The binder covers a largely helical surface of a metal dependent phosphohydrolase from Prevotella, where aromatic and aliphatic side chains lie among charged ones. All structures and binding outcomes here are computed predictions, not experimental measurements.

Target sequence: MINLNELREKATQIAIKVHKGQVDKGGHDYIYHPLRVEAKSNSFEEKIVALLHDTVEDGGIAAEYLLMLGFPQNIVNTVLAVSRREEEDYFDFIQRCKENPIGRVVKICDLEDNMDITRLNELTEKDIN

Starting binder: QKLSPSIFERVYIKVLQKTVEYLLQPLSSSSNPSQKFKAQMTQVEQDGIEMEREERRRRRRRR

Predicted starting complex, target first:
């Protein structure tokens, strides 16, 4: 029986492969975003969702594929819940995250990383200018 | 109305801060907390427009 830490390690490898070659707005490798979000979270379930949270939206990974790899239904459902759908209203998306106990936590961590990175990029631009 | 890049980033951060505050509140079956959240976002956008007005005013005074 696969334990949650083994699934977290598998999720890390999936995220590394999916985000290979992707960069963030600051030009850094995108993989560091899910790694930082995972580090902000506490439970193994939260960490697994954090590592995978952009793989459906950005990486073309199907929910059925994650299920076949052994991720529990609740984990896969949470990854889908925190993945914004095409043309989805922002407030509807945030409400969906809030209604999922794991997804709520992961979305908070995600937003905190986005704020951290935005503040760092702003400081770098001020130093140059 | 279009915001300068630096003011846009400040508005973006404020939107994310208010979103985090909303996510931290307990779930409610009422639509009132969601309406309050939407109103806060509108205010953040209006504050950004006023910041841009003030920045343009300061630039004109520099000569």
């Amino acid at each position: 029986m696969i334990n949650l830490n083994e699934l977290r390690e598998k999720a890390t490898q999936i995220a590394i492969k999916v985000h290979k070659g992707q960069v963030d707005k600051g030009g850094h490798d995108y993989i560091y975003h899910p790694l930082r979000v995972e580090a902000k979270s506490n439970s193994f379930e939260e960490k697994i969702v954090a590592l995978l949270h952009d793989t459906v939206e950005d990486g073309g990974i199907a929910a059925e594929y994650l299920l076949m790899l052994g991720f529990p239904q609740n984990i896969v459902n949470t990854v889908l819940a925190v993945s914004r759908r095409e043309e989805e209203d922002y407030f509807d998306f945030i409400q969906r995250c809030k209604e999922n106990p794991i997804g709520r936590v992961v979305k908070i961590c995600d937003l905190e990383d986005n704020m951290d990175i935005t503040r760092l990029n702003e400081l770098t631009e001020k130093d140059i200018n | 109305q279009k915001l300068s890049p630096s003011i846009f980033e400040r508005v973006y951060i404020k939107v994310l801060q208010k979103t985090v505050e909303y996510l931290l509140q307990p779930l409610s079956s009422s639509s009132n907390p969601s309406q309050k959240f939407k109103a806060q976002m509108t205010q953040v956008e209006q504050d950004g427009i006023e910041m841009e007005r003030e920045e343009r005013r300061r630039r004109r005074r520099r000569r």

Each design adds substitutions to the best design so far, and only those predicted to improve binding are carried forward.

## Design 1

Binder Tyr12 rests on target Thr118, while binder Thr19 hydrogen-bonds to target Tyr90 and touches Ile94 and Leu111. What do Y12H and T19W do?

They are predicted to impair binding. His12 makes no lasting contact, Trp19 meets target Tyr90, Phe91 and Ile94 without the hydrogen bond, and the binder shifts. Tryptophan may be too bulky here, though either substitution could be responsible.

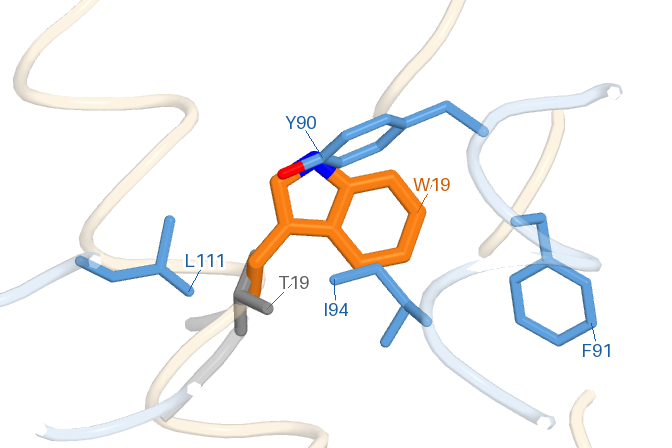
T19W beside target Tyr90, Phe91, Ile94 and Leu111, with the old side chain gray, the new one orange and target residues blue. Only one of the repeated predictions is pictured each time, with dashes for its possible hydrogen bonds; some don't hold up in repeat predictions, and the text doesn't count them.

## Design 2

Binder Leu16 touches target Asn114 and Met115. Binder Leu23 nestles among target Ile94, Lys98, Lys107 and Ile108, its backbone hydrogen-bonded to Arg104. How do L16V and L23D fare?

The pair is predicted to impair binding severely, and the binder cannot be placed reliably. Burying aspartate's charge among hydrocarbon groups is a likely cause, though it is not tested alone.

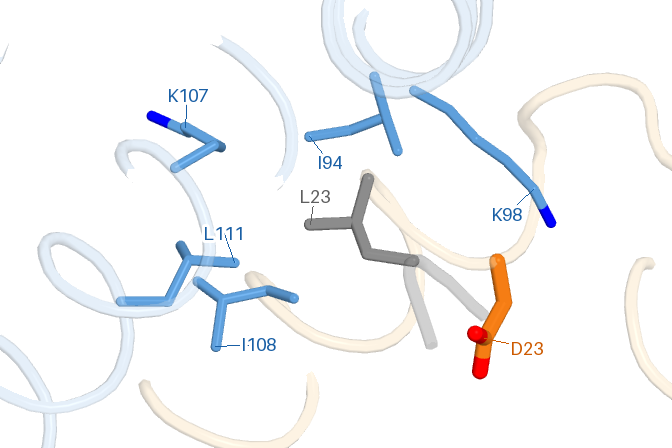
L23D overlaid on the earlier pose, with target Ile94, Lys98, Lys107 and Ile108.

## Design 3

Binder Leu24 ends the first helix, touching target Ile108 and hydrogen-bonding through its backbone to Arg104. What follows from L24P?

This substitution alone is predicted to impair binding greatly, leaving no dependable pose. Proline lacks an amide hydrogen and restricts the backbone, so it probably distorts this helix end.

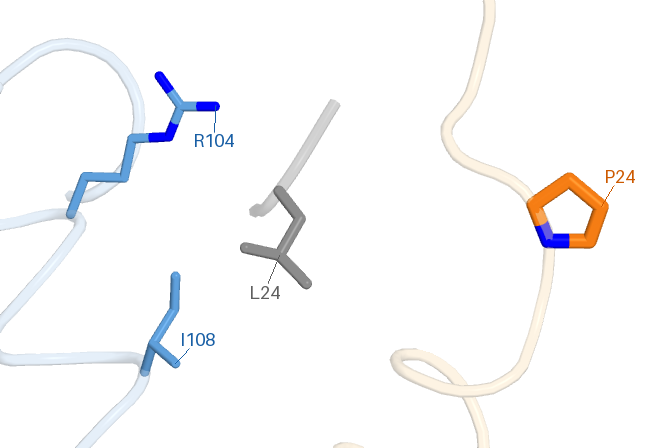
L24P overlaid on the earlier pose, with target Arg104 and Ile108.

## Design 4

Binder Pro26 grazes target Lys98 and Arg104 from a loop, and binder Phe37, in the second helix, lies against target Phe91 and Ile94. What about P26V with F37I?

Together they are predicted to impair binding sharply. The binder's placement becomes uncertain, perhaps because the loop loses rigidity, an aromatic contact disappears, or both.

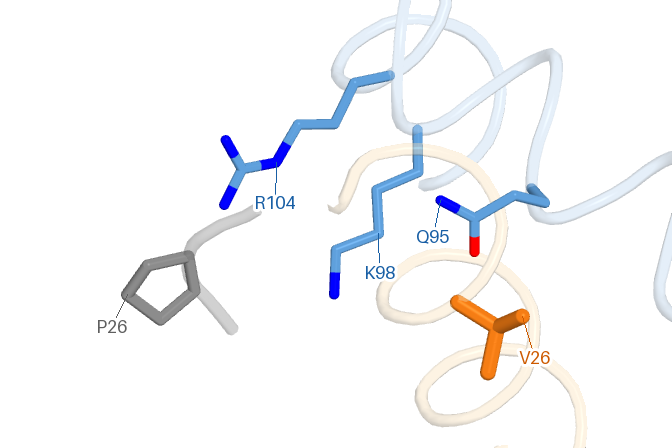
P26V overlaid on the earlier pose, with target Gln95, Lys98 and Arg104.

## Design 5

Binder Glu9, in the first helix, touches target Thr118 near the similarly charged Glu122 and Glu125. What does E9Q do?

It is predicted to improve binding and is kept. Gln9 still touches target Thr118, while binder Ile13 leaves target Met115. Removing the charge plausibly eases repulsion, though that benefit may depend on the rest of the binder.

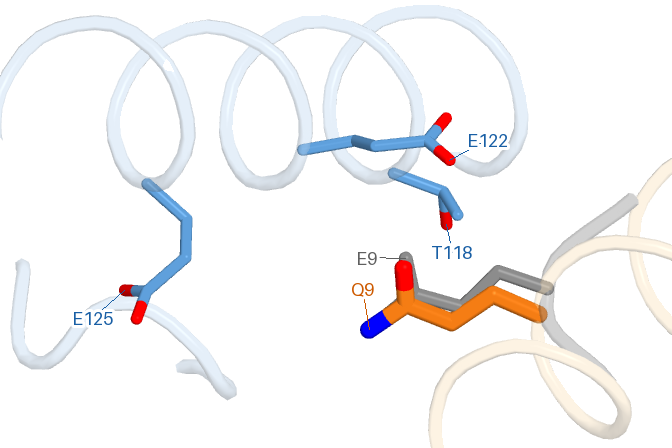
E9Q with target Thr118, Glu122 and Glu125.

## Design 6

Binder Leu23 fills the site around target Ile94 and Ile108, and binder Pro26 skims target Lys98 and Arg104. What happens with L23H and P26S?

They are predicted to impair binding heavily, and no trustworthy pose emerges. Polar histidine may suit the greasy site poorly, and serine may loosen the loop, but their effects cannot be separated.

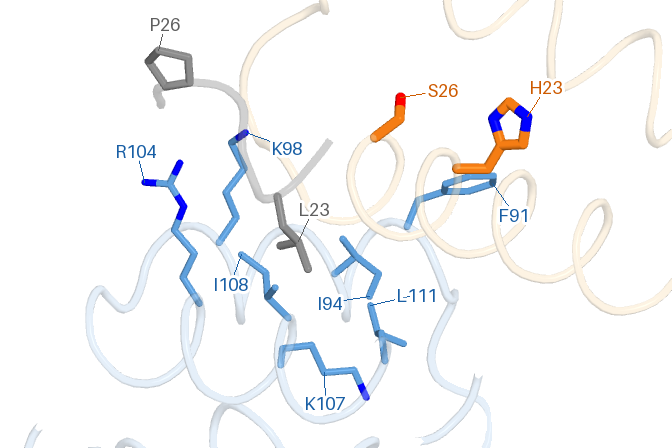
L23H and P26S overlaid on the earlier pose, with target Ile94, Lys98, Arg104 and Ile108.

## Design 7

Binder Leu16 now touches target Leu111, Asn114 and Met115, while binder Val44, in the third helix, has no regular partner. How do L16A and V44E fare?

The pair is predicted to improve binding, and both are kept. Ala16 retains target Met115, binder Tyr12 gains packing and a hydrogen bond with target Asn114, and binder Pro33 reaches target Gln95. Alanine may make room for Tyr12, although Glu44, still without a partner, could contribute indirectly.

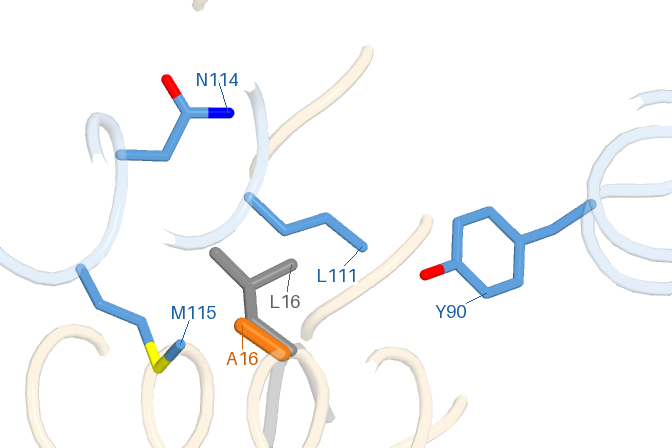
L16A with target Leu111, Asn114 and Met115.

## Design 8

Binder Arg57, in the third helix, forms a salt bridge with target Glu86 and hydrogen-bonds to its backbone. What does R57K change?

Predicted binding stays about the same, so arginine remains. Lys57 keeps only the salt bridge, suggesting that the hydrogen bond adds little.

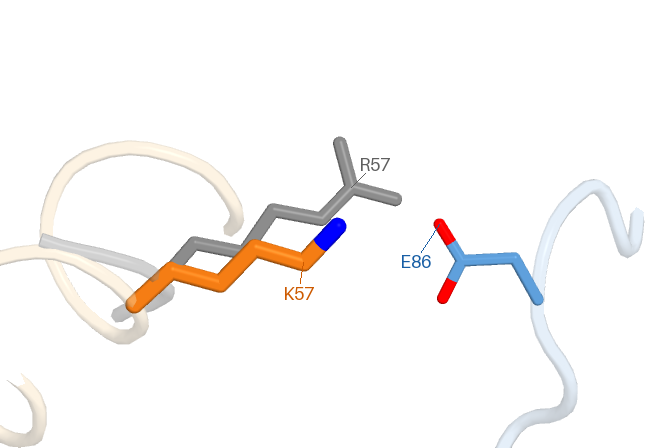
R57K with target Glu86.

## Design 9

Binder Gln9 now touches target Thr118 and Glu122 and hydrogen-bonds to Glu125. What comes of the reversal Q9E?

It is predicted to leave binding essentially unchanged, and glutamine stays. Glu9 retains target Thr118 and hydrogen-bonds to the backbone of Glu122, despite the negative Glu125 nearby. Repulsion therefore seems an incomplete explanation for Design 5.

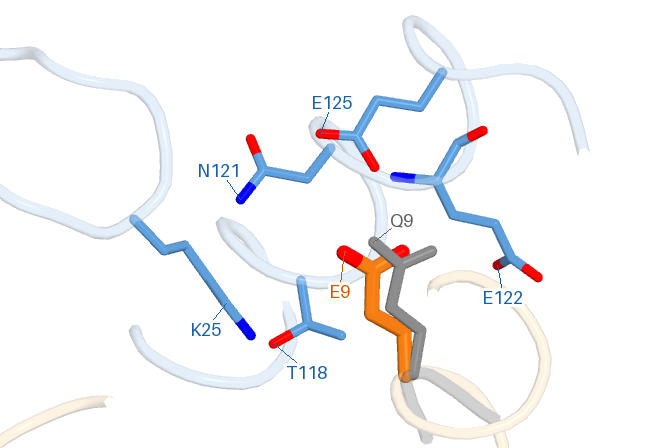
Q9E with target Thr118, Glu122 and Glu125.

## Design 10

The loop backbone of binder Gln25 hydrogen-bonds to target Lys98 and Arg104. Binder Lys38 forms a salt bridge with target Asp89 and leans on Phe91. What do Q25W and K38T do?

They are predicted to impair binding greatly. Trp25 preserves the backbone bonds, but Thr38 loses both partners, and binder Ser34 parts from target Phe91 and Asp92. This points toward a loosened second helix, without clearing the tryptophan.

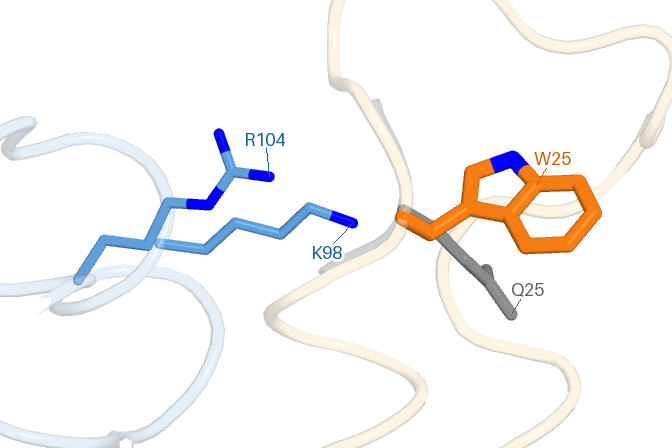
Q25W with target Lys98 and Arg104.

## Design 11

Binder Gln9 hydrogen-bonds to target Glu125, as binder Thr19 does to target Tyr90. What is the effect of Q9K with T19M?

The combination is predicted to impair binding. Lys9 gains a salt bridge with target Glu125, while Met19 touches target Tyr90, Ile94 and Leu111 without hydrogen bonding. As in Design 1, losing threonine's hydroxyl may be the cost, though neither design isolates it.

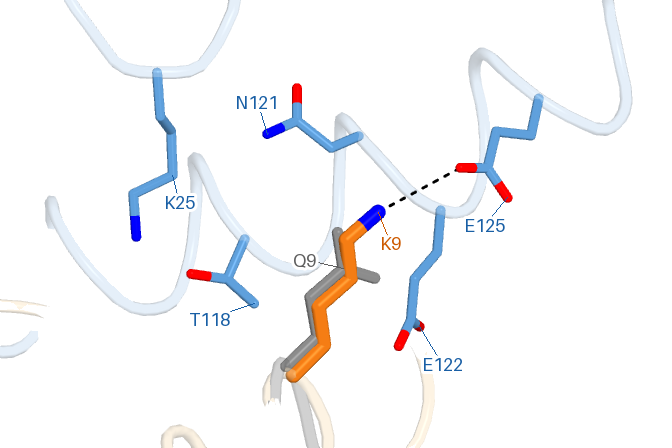
Q9K with target Thr118, Glu122 and Glu125.

## Design 12

Binder Lys38 engages target Asp89 and Phe91, and binder Arg59 lies along target Asp24 and Lys25. How do K38I and R59Q fare?

These substitutions are predicted to impair binding. Gln59 keeps the same neighbors, and Ile38 still touches target Phe91 but cannot pair with Asp89. The missing salt bridge is the likelier cause.

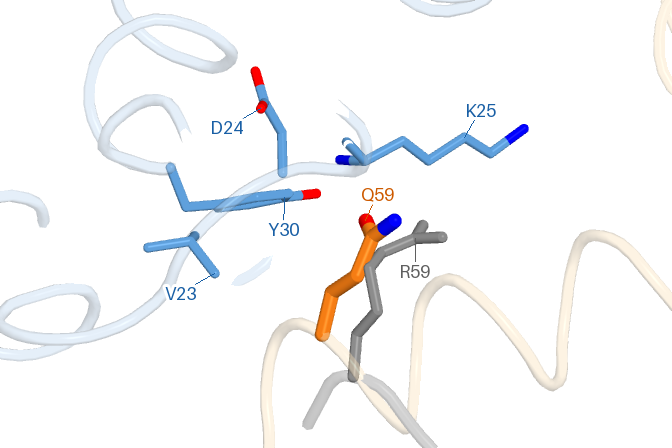
R59Q with target Val23, Asp24 and Lys25.

## Design 13

Binder Phe8 has no persistent target contact, while binder Lys38 spans target Asp89 and Phe91. What about F8L with K38F?

This pair is also predicted to impair binding. Leu8 remains unengaged, and Phe38 meets only target Phe91. Every replacement of Lys38 forfeits the salt bridge, suggesting that its charge matters, though each comes with another substitution.

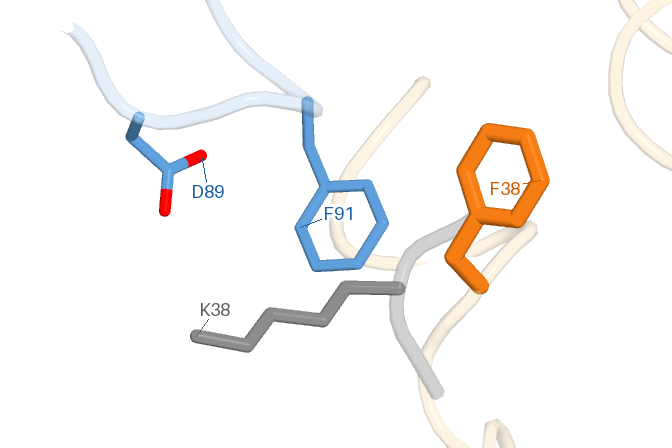
K38F with target Asp89 and Phe91.

## Design 14

Binder Tyr22 lies against target Ile94 and Lys98 and hydrogen-bonds to Gln95. Binder Ser34 touches target Phe91 and Gln95 and hydrogen-bonds to Asp92. What follows from Y22L and S34Y?

They are predicted to impair binding severely. Leu22 keeps only a backbone bond to target Lys98, and Tyr34 touches target Gln95 and Lys98, leaving Phe91 and Asp92. The new ring apparently cannot make up for the lost packing and hydrogen bonds.

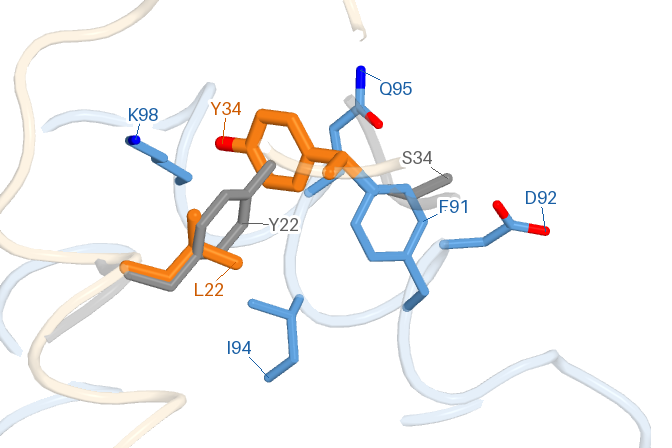
S34Y and Y22L with target Phe91, Asp92, Ile94, Gln95 and Lys98.

## Design 15

In the binder's third helix, Gly48 has no stable contact and Arg59 touches target Asp24 and Lys25. What do G48V and R59Y do?

They are predicted to improve binding and are carried forward. Tyr59 covers target Val23 as well as Asp24 and Lys25, although binder Arg56 loses its salt bridges to target Asp54 and Asp58. The ring may fit this loop better, but Val48, still out of contact, could help by restricting the backbone.

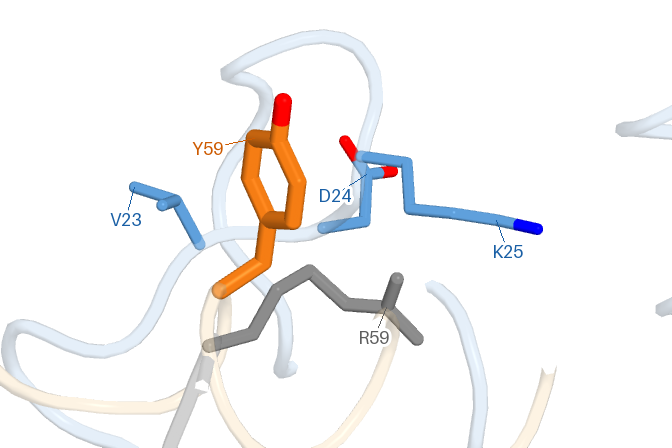
R59Y with target Val23, Asp24 and Lys25.

## Design 16

Binder Met51, also in the third helix, makes no sustained target contact. What does M51E do?

Predicted binding is about unchanged, so methionine stays. Glu51 finds no partner either, which probably explains the tolerance.

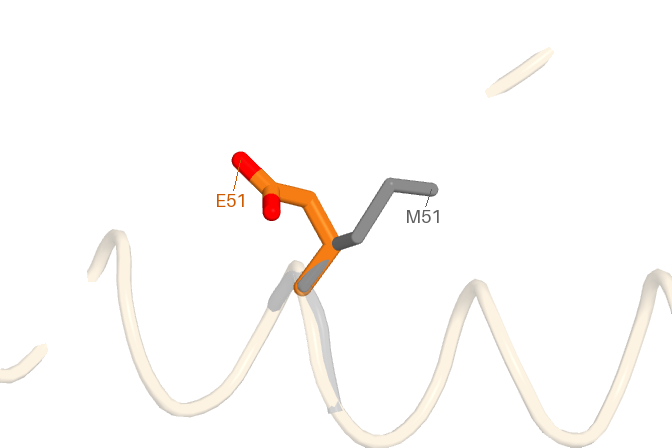
M51E, with no target residue near enough to draw.

## Design 17

Binder Phe37 touches target Phe91. Binder Arg60 contacts target Tyr30 and Asp54 and forms a salt bridge with Glu57. How do F37A and R60E fare?

Together they are predicted to impair binding. Ala37 hardly reaches target Phe91, and Glu60 hydrogen-bonds to target Tyr30 but loses the salt bridge and sits near Asp58. Lost packing and charge repulsion may both contribute.

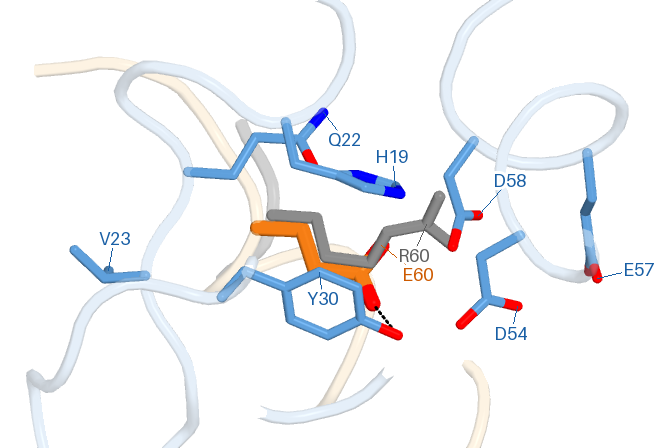
R60E with target Tyr30, Asp54, Glu57 and Asp58.

## Design 18

Binder Ile13 rests on target Thr118 and Arg119, and binder Pro33 on target Gln95. What happens with I13N and P33Y?

The pair is predicted to impair binding. Asn13 turns to target Met115, hydrogen-bonding to its backbone, and Tyr33 has no lasting partner. Binder Gln9 and Tyr12 also leave target Thr118, so weaker packing there may be partly responsible.

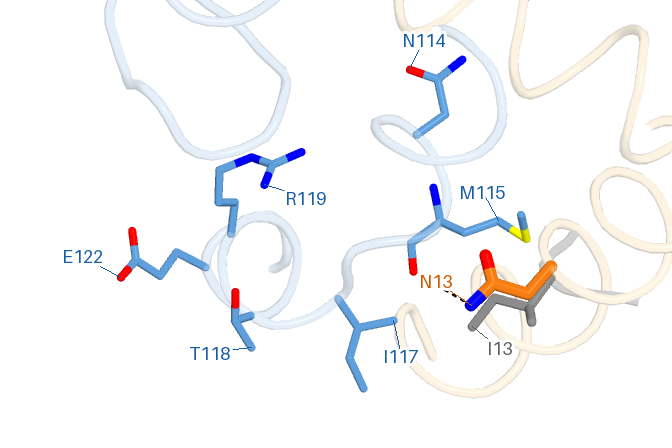
I13N with target Met115, Thr118 and Arg119.

## What the target wants

Design 15 is the best overall. It carries E9Q, L16A, V44E, G48V and R59Y, and is predicted to bind far better than the starting binder, with a confidently modelled interface.

Final sequence: QKLSPSIFQRVYIKVAQKTVEYLLQPLSSSSNPSQKFKAQMTQEEQDVIEMEREERRRYRRRR

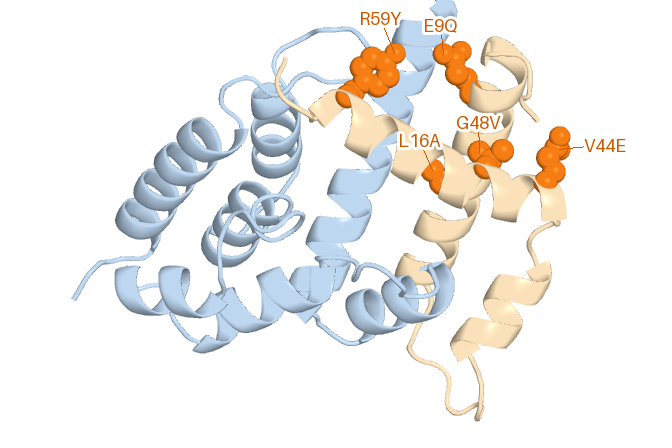
The final complex, with the target pale blue, the binder pale orange and side chains that differ from the start as orange spheres.

The predictions favor a nonpolar center, with binder Val20, Leu23 and Leu24 covering the patch formed by target Ile94, Ile108 and Leu111, binder Ile13 on target Thr118, and binder Phe37 on target Phe91. Around it, they favor hydroxyl-bearing side chains at binder positions 12, 19, 22 and 34, which hydrogen-bond to target Asn114, Tyr90, Gln95 and Asp92, respectively.

Positive side chains at binder positions 38, 57 and 60 complement the target's acidic residues. A small residue at binder position 16 and an aromatic one at 59 appear suitable, and glutamine at 9 does at least as well as glutamate. Most of these preferences are inferred from paired substitutions.

The clearest thing to avoid is proline at binder position 24. The predictions also disfavor designs that put a polar residue at 23, replace Pro26, enlarge Thr19 or Ser34, or remove the positive charge at 38 or 60.